The starting design is a 113-residue nanobody set against the divalent-cation tolerance protein CutA from Roseobacteraceae.

Target sequence: MTQPPPMGAVGAAKTRGVSARHNLPVDLNTGVTDHPVMHIIDIWVNCPSIDTADAITDALLDQQLIACANRYAPIQSAYVWDGGIQREQEHPLLLKTRADLAQQVEDAVRALHPYDVPPIIRIEATANADYLAWVHAVTRSM

Starting nanobody: QVQLVESGGGLVQPGRSLRLSCAASGYNRKIYLMAWYRQAPGKQRELVASITSRRYPKYADSVKGRFTISRDNGKNTVYLQMNSLKPEDTAVYYCNVNLRDYWGQGTQVTVSS

All structures and binding effects here are computational estimates that experiments would have to confirm. Residues are numbered sequentially along each chain, without an antibody numbering scheme.

The nanobody sits on a helical surface of CutA. In its CDR2 loop, T52, S53 and R54 hydrogen-bond to target D62, while K58 forms a salt bridge with target D58. Y32 in CDR1 lies against target A59, Q63, A108 and A111. In CDR3, N98 rests on target L112 and L99 on target A55. This design is the first baseline, the best so far, on which new substitutions are made.

## Design 1

Problem: What happens when the binder changes Y to I at position 32, S to G at 53, R to L at 54 and R to K at 100?

Solution: Predicted binding is essentially unchanged, and the baseline stays. I32 gives up target A59 and Q63 but reaches L112. G53 holds target D62 only through its backbone, L54 just grazes it, and the K58 salt bridge disappears. In return, K100 adds a hydrogen bond to the backbone of target A111, and binder Y56 meets target D62. Gains and losses may cancel.

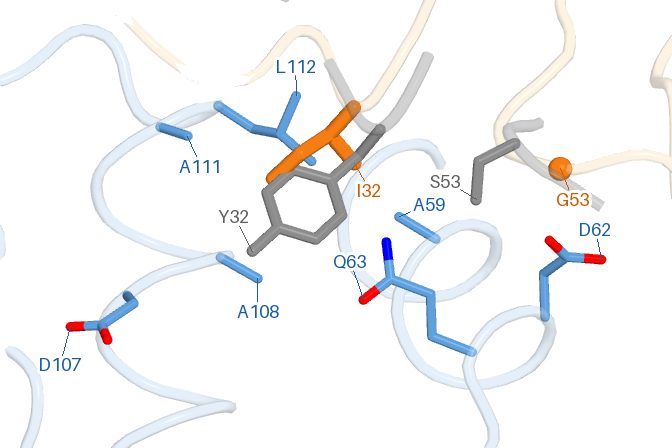
Y to I at 32 and S to G at 53 near target A59, D62, Q63, A108, A111 and L112, with old side chains gray, new ones orange and target residues blue. Only one of the repeated predictions is pictured each time, with dashes for its possible hydrogen bonds; the discussion ignores those that don't recur across predictions.

## Design 2

Problem: How does the binder respond to N to Q at position 98?

Solution: It is less likely to bind, by the model, so N98 stays. Asparagine lies against target L112, whereas the glutamine variant cannot be placed reliably. The same amide on a longer side chain may fit this spot poorly.

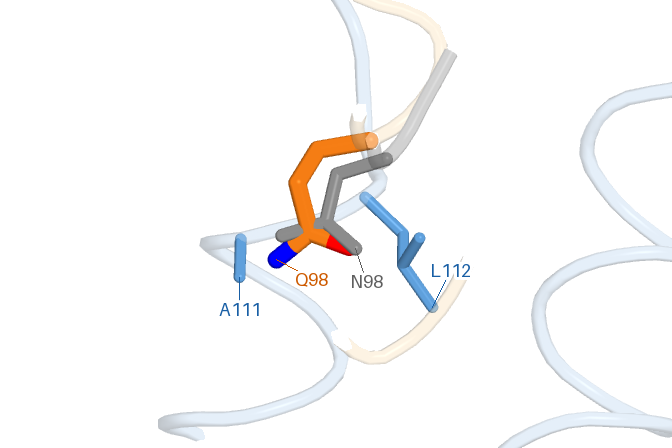
N to Q at 98, beside target A111 and L112.

## Design 3

Problem: What follows from T to Y at position 52, R to L at 54, R to G at 55 and R to M at 100?

Solution: Predicted binding is greatly improved, and all four substitutions enter the baseline. Y52 trades threonine's hydrogen bond for broader contact across target D58, A59 and D62, as suits a flat ring lying on a helix. L54 keeps its backbone hydrogen bond to target D62, and G55 brushes that residue. M100 has no stable partner, but binder R29 now bonds to the backbone of target R110. No single substitution can take the credit.

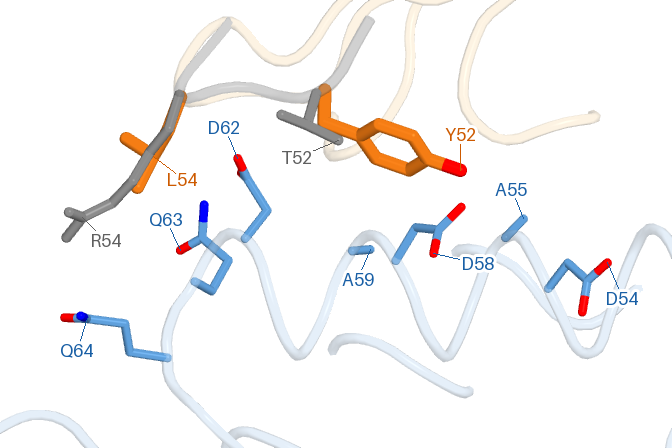
T to Y at 52 and R to L at 54, with target A55, D58, A59, D62 and Q63.

## Design 4

Problem: Does M to R at position 100, restoring the original residue, make a difference?

Solution: The design is about as likely to bind, by the model, and M100 is retained. Arginine recovers its hydrogen bond to the backbone of target H113, but binder R29 loses its bond to target R110 and binder L99 leaves target A55. The exchange appears even.

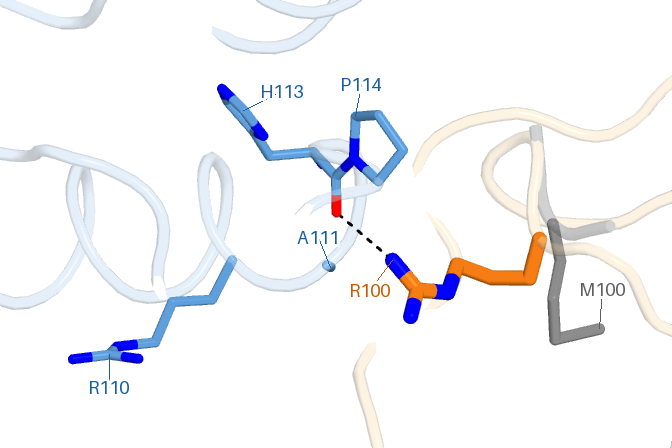
M to R at 100, near target R110, A111, H113 and P114.

## Design 5

Problem: What is the effect of N to S at position 98?

Solution: Predicted binding is sharply reduced, and the baseline stands. N98 contacts both target A111 and L112 in this baseline, while serine leaves the binder without a dependable placement. A small hydroxyl side chain may be unable to fill in for the amide.

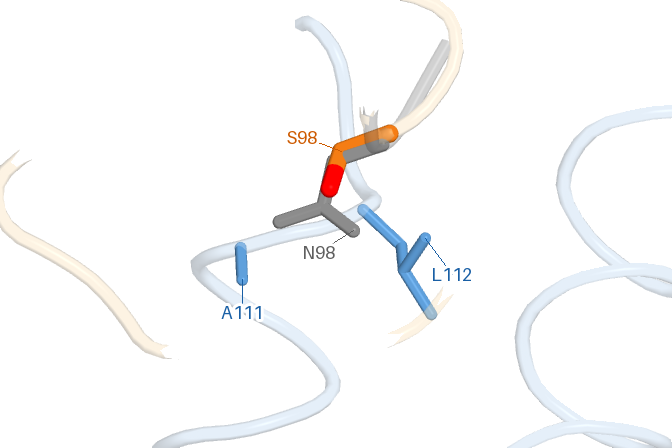
N to S at 98, overlaid on the baseline pose beside target A111 and L112.

## Design 6

Problem: How does S to L at position 53 fare?

Solution: This design is much more likely to bind, by the model, and becomes the baseline. Serine hydrogen-bonds to target D62 and Q63. Leucine holds D62 through its backbone and lays its side chain against Q63. Nearby, binder Y32, L54 and Y56 gain contact with target D107, Q63 and D58, respectively. Exposed hydrogen bonds compete with water, so covering the glutamine with a nonpolar group may be worth more.

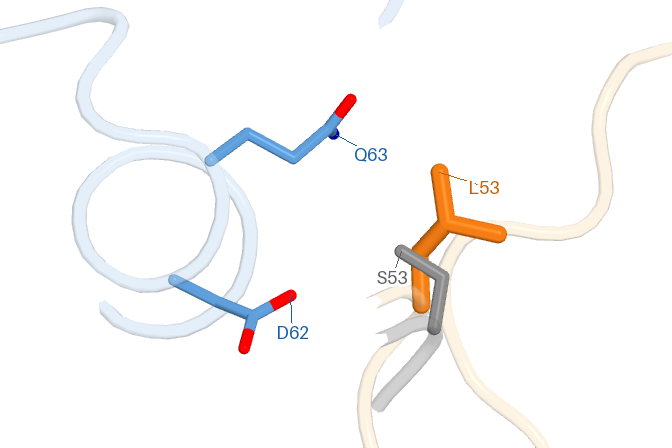
S to L at 53, beside target D62 and Q63.

## Design 7

Problem: What does removing a hydroxyl, with Y to F at position 52, do?

Solution: It greatly reduces predicted binding, so Y52 is kept. Phenylalanine still covers target D58, A59 and D62 but no longer reaches A55, and the contacts just gained by binder Y32, L54 and Y56 vanish. The hydroxyl may supply the reach or polarity that seats the whole loop.

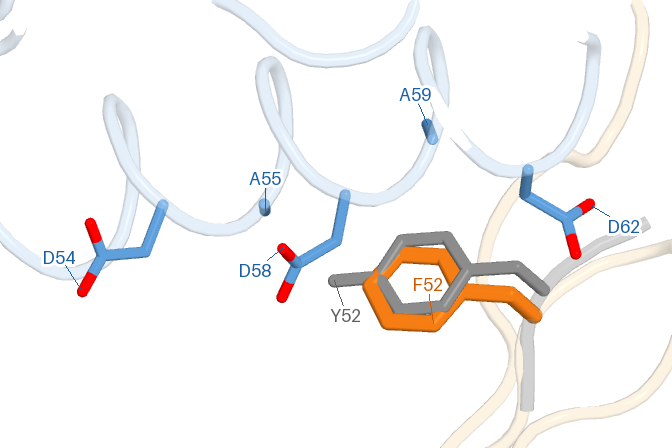
Y to F at 52, with target D54, A55, D58, A59 and D62.

## Design 8

Problem: With L53 now in the binder, what comes of N to S at position 98?

Solution: Predicted binding is again much reduced, and the substitution is dropped. Serine only skims target A111 and L112, where asparagine sits snugly. Binder Y32 also loses target D107, and binder L53 loses target Q63, suggesting that position 98 helps position the other loops.

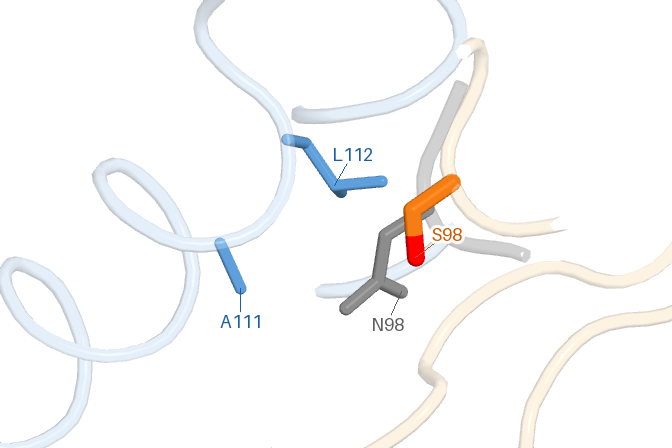
N to S at 98, next to target A111 and L112.

## Design 9

Problem: What about P to A at position 57?

Solution: Predicted binding is improved, and A57 joins the baseline. Neither residue has a lasting contact with the target. However, the backbone of binder G55 gains a hydrogen bond to target D62, while binder L54 stops resting against that aspartate. The effect is probably indirect: removing proline's constraining ring may let the loop settle around D62.

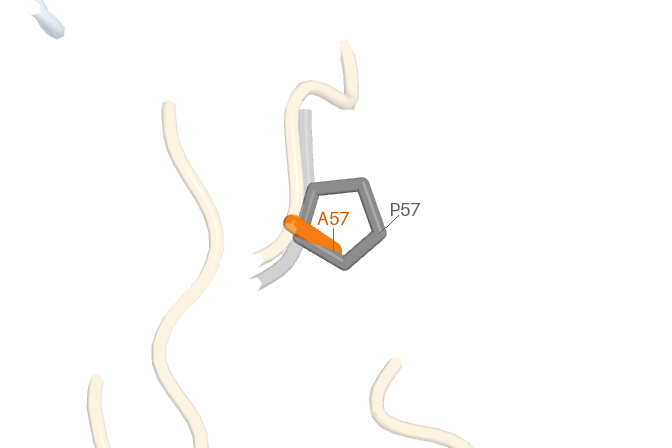
P to A at 57, with no target residue close enough to draw.

## Design 10

Problem: What results from Y to E at position 27, Y to F at 32, Y to N at 52 and L to F at 53?

Solution: The nanobody is far less likely to bind, by the model, and none of these is carried forward. It adopts a different pose. F32 moves to target D58, A59 and D62, formerly covered by binder Y52, while N52 shifts to target L112. F53 leaves target D62 and Q63 for A55, and E27 loses tyrosine's faint touch on target A111. Losing the ring at 52 may contribute, but the substitutions cannot be separated here.

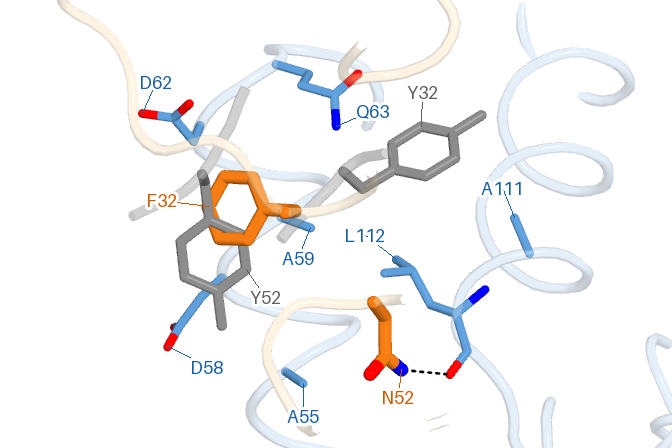
Y to F at 32 and Y to N at 52, with target A55, D58, A59, D62, Q63, A111 and L112.

## Design 11

Problem: How does L to E at position 99 affect the design?

Solution: Predicted binding falls steeply, so L99 remains. Leucine makes a nonpolar contact with target A55, and the glutamate variant has no trustworthy pose. A negative charge plausibly suits neither alanine's methyl group nor a target helix that also carries D51, D54 and D58.

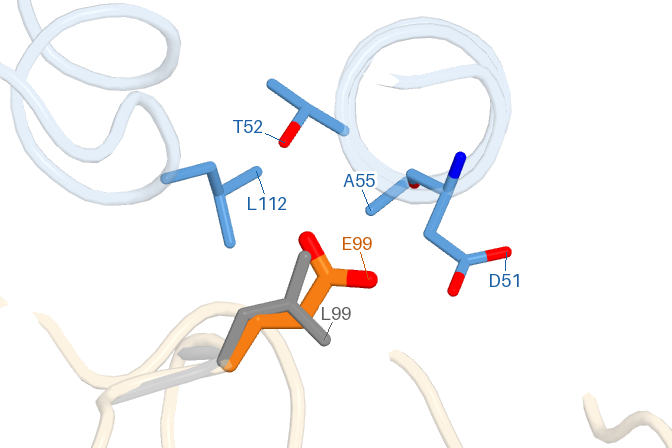
L to E at 99, overlaid on the baseline pose near target D51, T52, A55 and L112.

## Design 12

Problem: What happens with N to G at position 98?

Solution: Predicted binding is reduced, and the baseline keeps asparagine. Glycine hardly reaches target A111 and L112, and a new hydrogen bond from binder Y52 to target D58 apparently does not compensate. Glycine costs less than serine does in earlier baselines, so side-chain size alone does not explain this position.

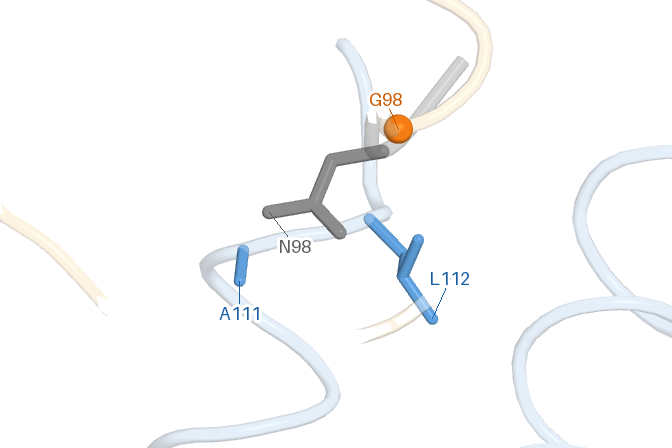
N to G at 98, beside target A111 and L112.

## Design 13

Problem: What does L to F at position 53 do on its own?

Solution: It leaves predicted binding about unchanged, and L53 stays. Phenylalanine preserves the backbone hydrogen bond to target D62 and the contact with Q63, which also gains a hydrogen bond from binder K30. Either bulky nonpolar residue seems to serve, so this substitution alone is unlikely to explain design 10.

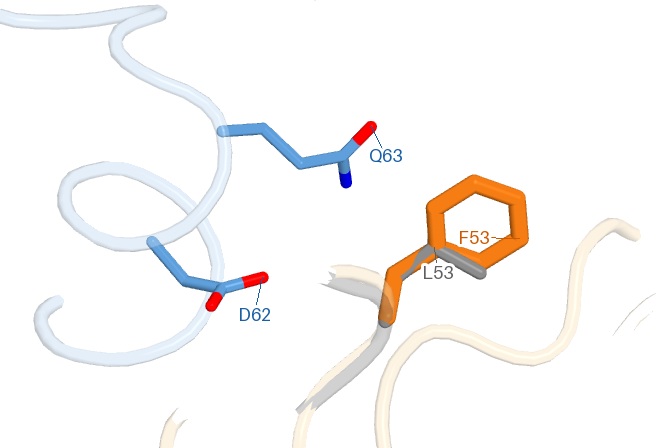
L to F at 53, next to target D62 and Q63.

## Design 14

Problem: How does the loop respond to G to P at position 55?

Solution: The design is much less likely to bind, by the model, so G55 is retained. Glycine's backbone hydrogen-bonds to target D62, but proline has no amide hydrogen to donate and loses the contact. Binder Y56 also loses its backbone bond to D62, and binder Y32 and L54 come away from target Q63. Proline's rigidity probably distorts the turn as well.

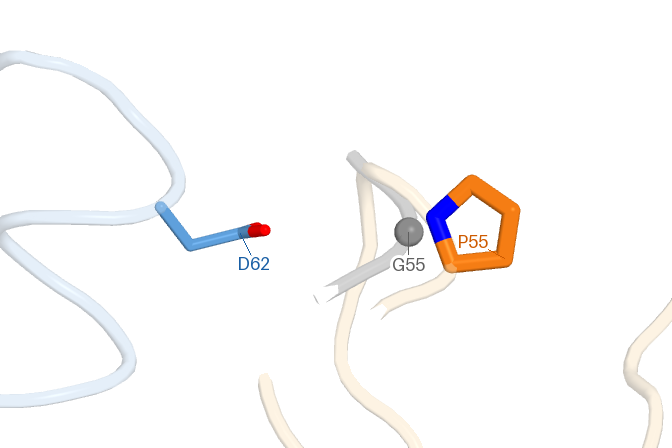
G to P at 55, near target D62.

## Design 15

Problem: What is the result of L to I at position 54?

Solution: Predicted binding is reduced, leaving the baseline as it is. Isoleucine keeps the backbone bond to target D62 and the contact with Q63, and even adds packing against D62, so the contacts do not explain the decline. Branching close to the backbone may strain the turn.

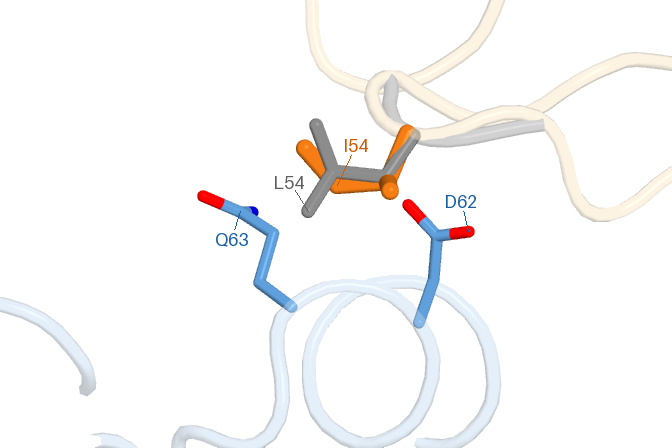
L to I at 54, with target D62 and Q63.

## Design 16

Problem: What follows from Y to V at position 56?

Solution: Binding becomes less likely, by the model, and Y56 is kept. Tyrosine spans target D58 and D62, whereas valine retains only the contact and backbone bond with D62. Binder G55 also loses its bond to that residue. Valine seems too short to bridge neighboring turns of the helix.

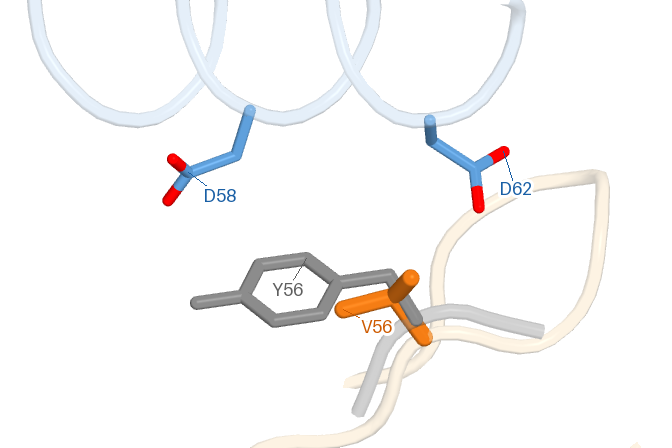
Y to V at 56, beside target D58 and D62.

## The resulting binder

The best overall is design 9, whose predicted binding is greatly improved over the start and whose interface is modelled with confidence. It carries T to Y at position 52, S to L at 53, R to L at 54, R to G at 55, P to A at 57 and R to M at 100.

Its sequence: QVQLVESGGGLVQPGRSLRLSCAASGYNRKIYLMAWYRQAPGKQRELVASIYLLGYAKYADSVKGRFTISRDNGKNTVYLQMNSLKPEDTAVYYCNVNLMDYWGQGTQVTVSS

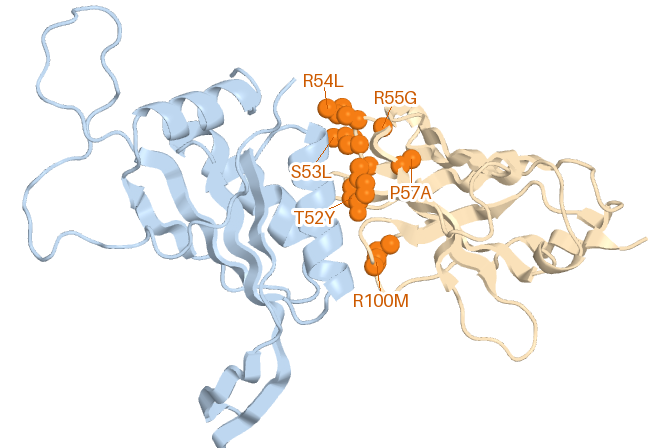
The whole complex, with the target pale blue, the binder pale orange and side chains that differ from the start as orange spheres.

The predictions favor a CDR2 loop that offers target D62 backbone hydrogen bonds from positions 53 to 56 while its side chains cover the surrounding helix. That means tyrosine at 52 to reach from target A55 to D62, leucine or phenylalanine at 53 and leucine at 54 against target Q63, and tyrosine at 56 across target D58 and D62. Glycine at 55 and alanine at 57 are each preferred to proline.

In CDR3, they favor asparagine at 98 against target A111 and L112, and leucine at 99 on target A55. Position 100 accepts methionine or arginine. Binder R29, Y32, L33 and the salt-bridging K58 complete the modelled interface, though none is tested alone.

By the model, the changes to avoid are removing the hydroxyl at 52, placing isoleucine at 54, proline at 55 or valine at 56, replacing N98 with glutamine, serine or glycine, and putting glutamate at 99.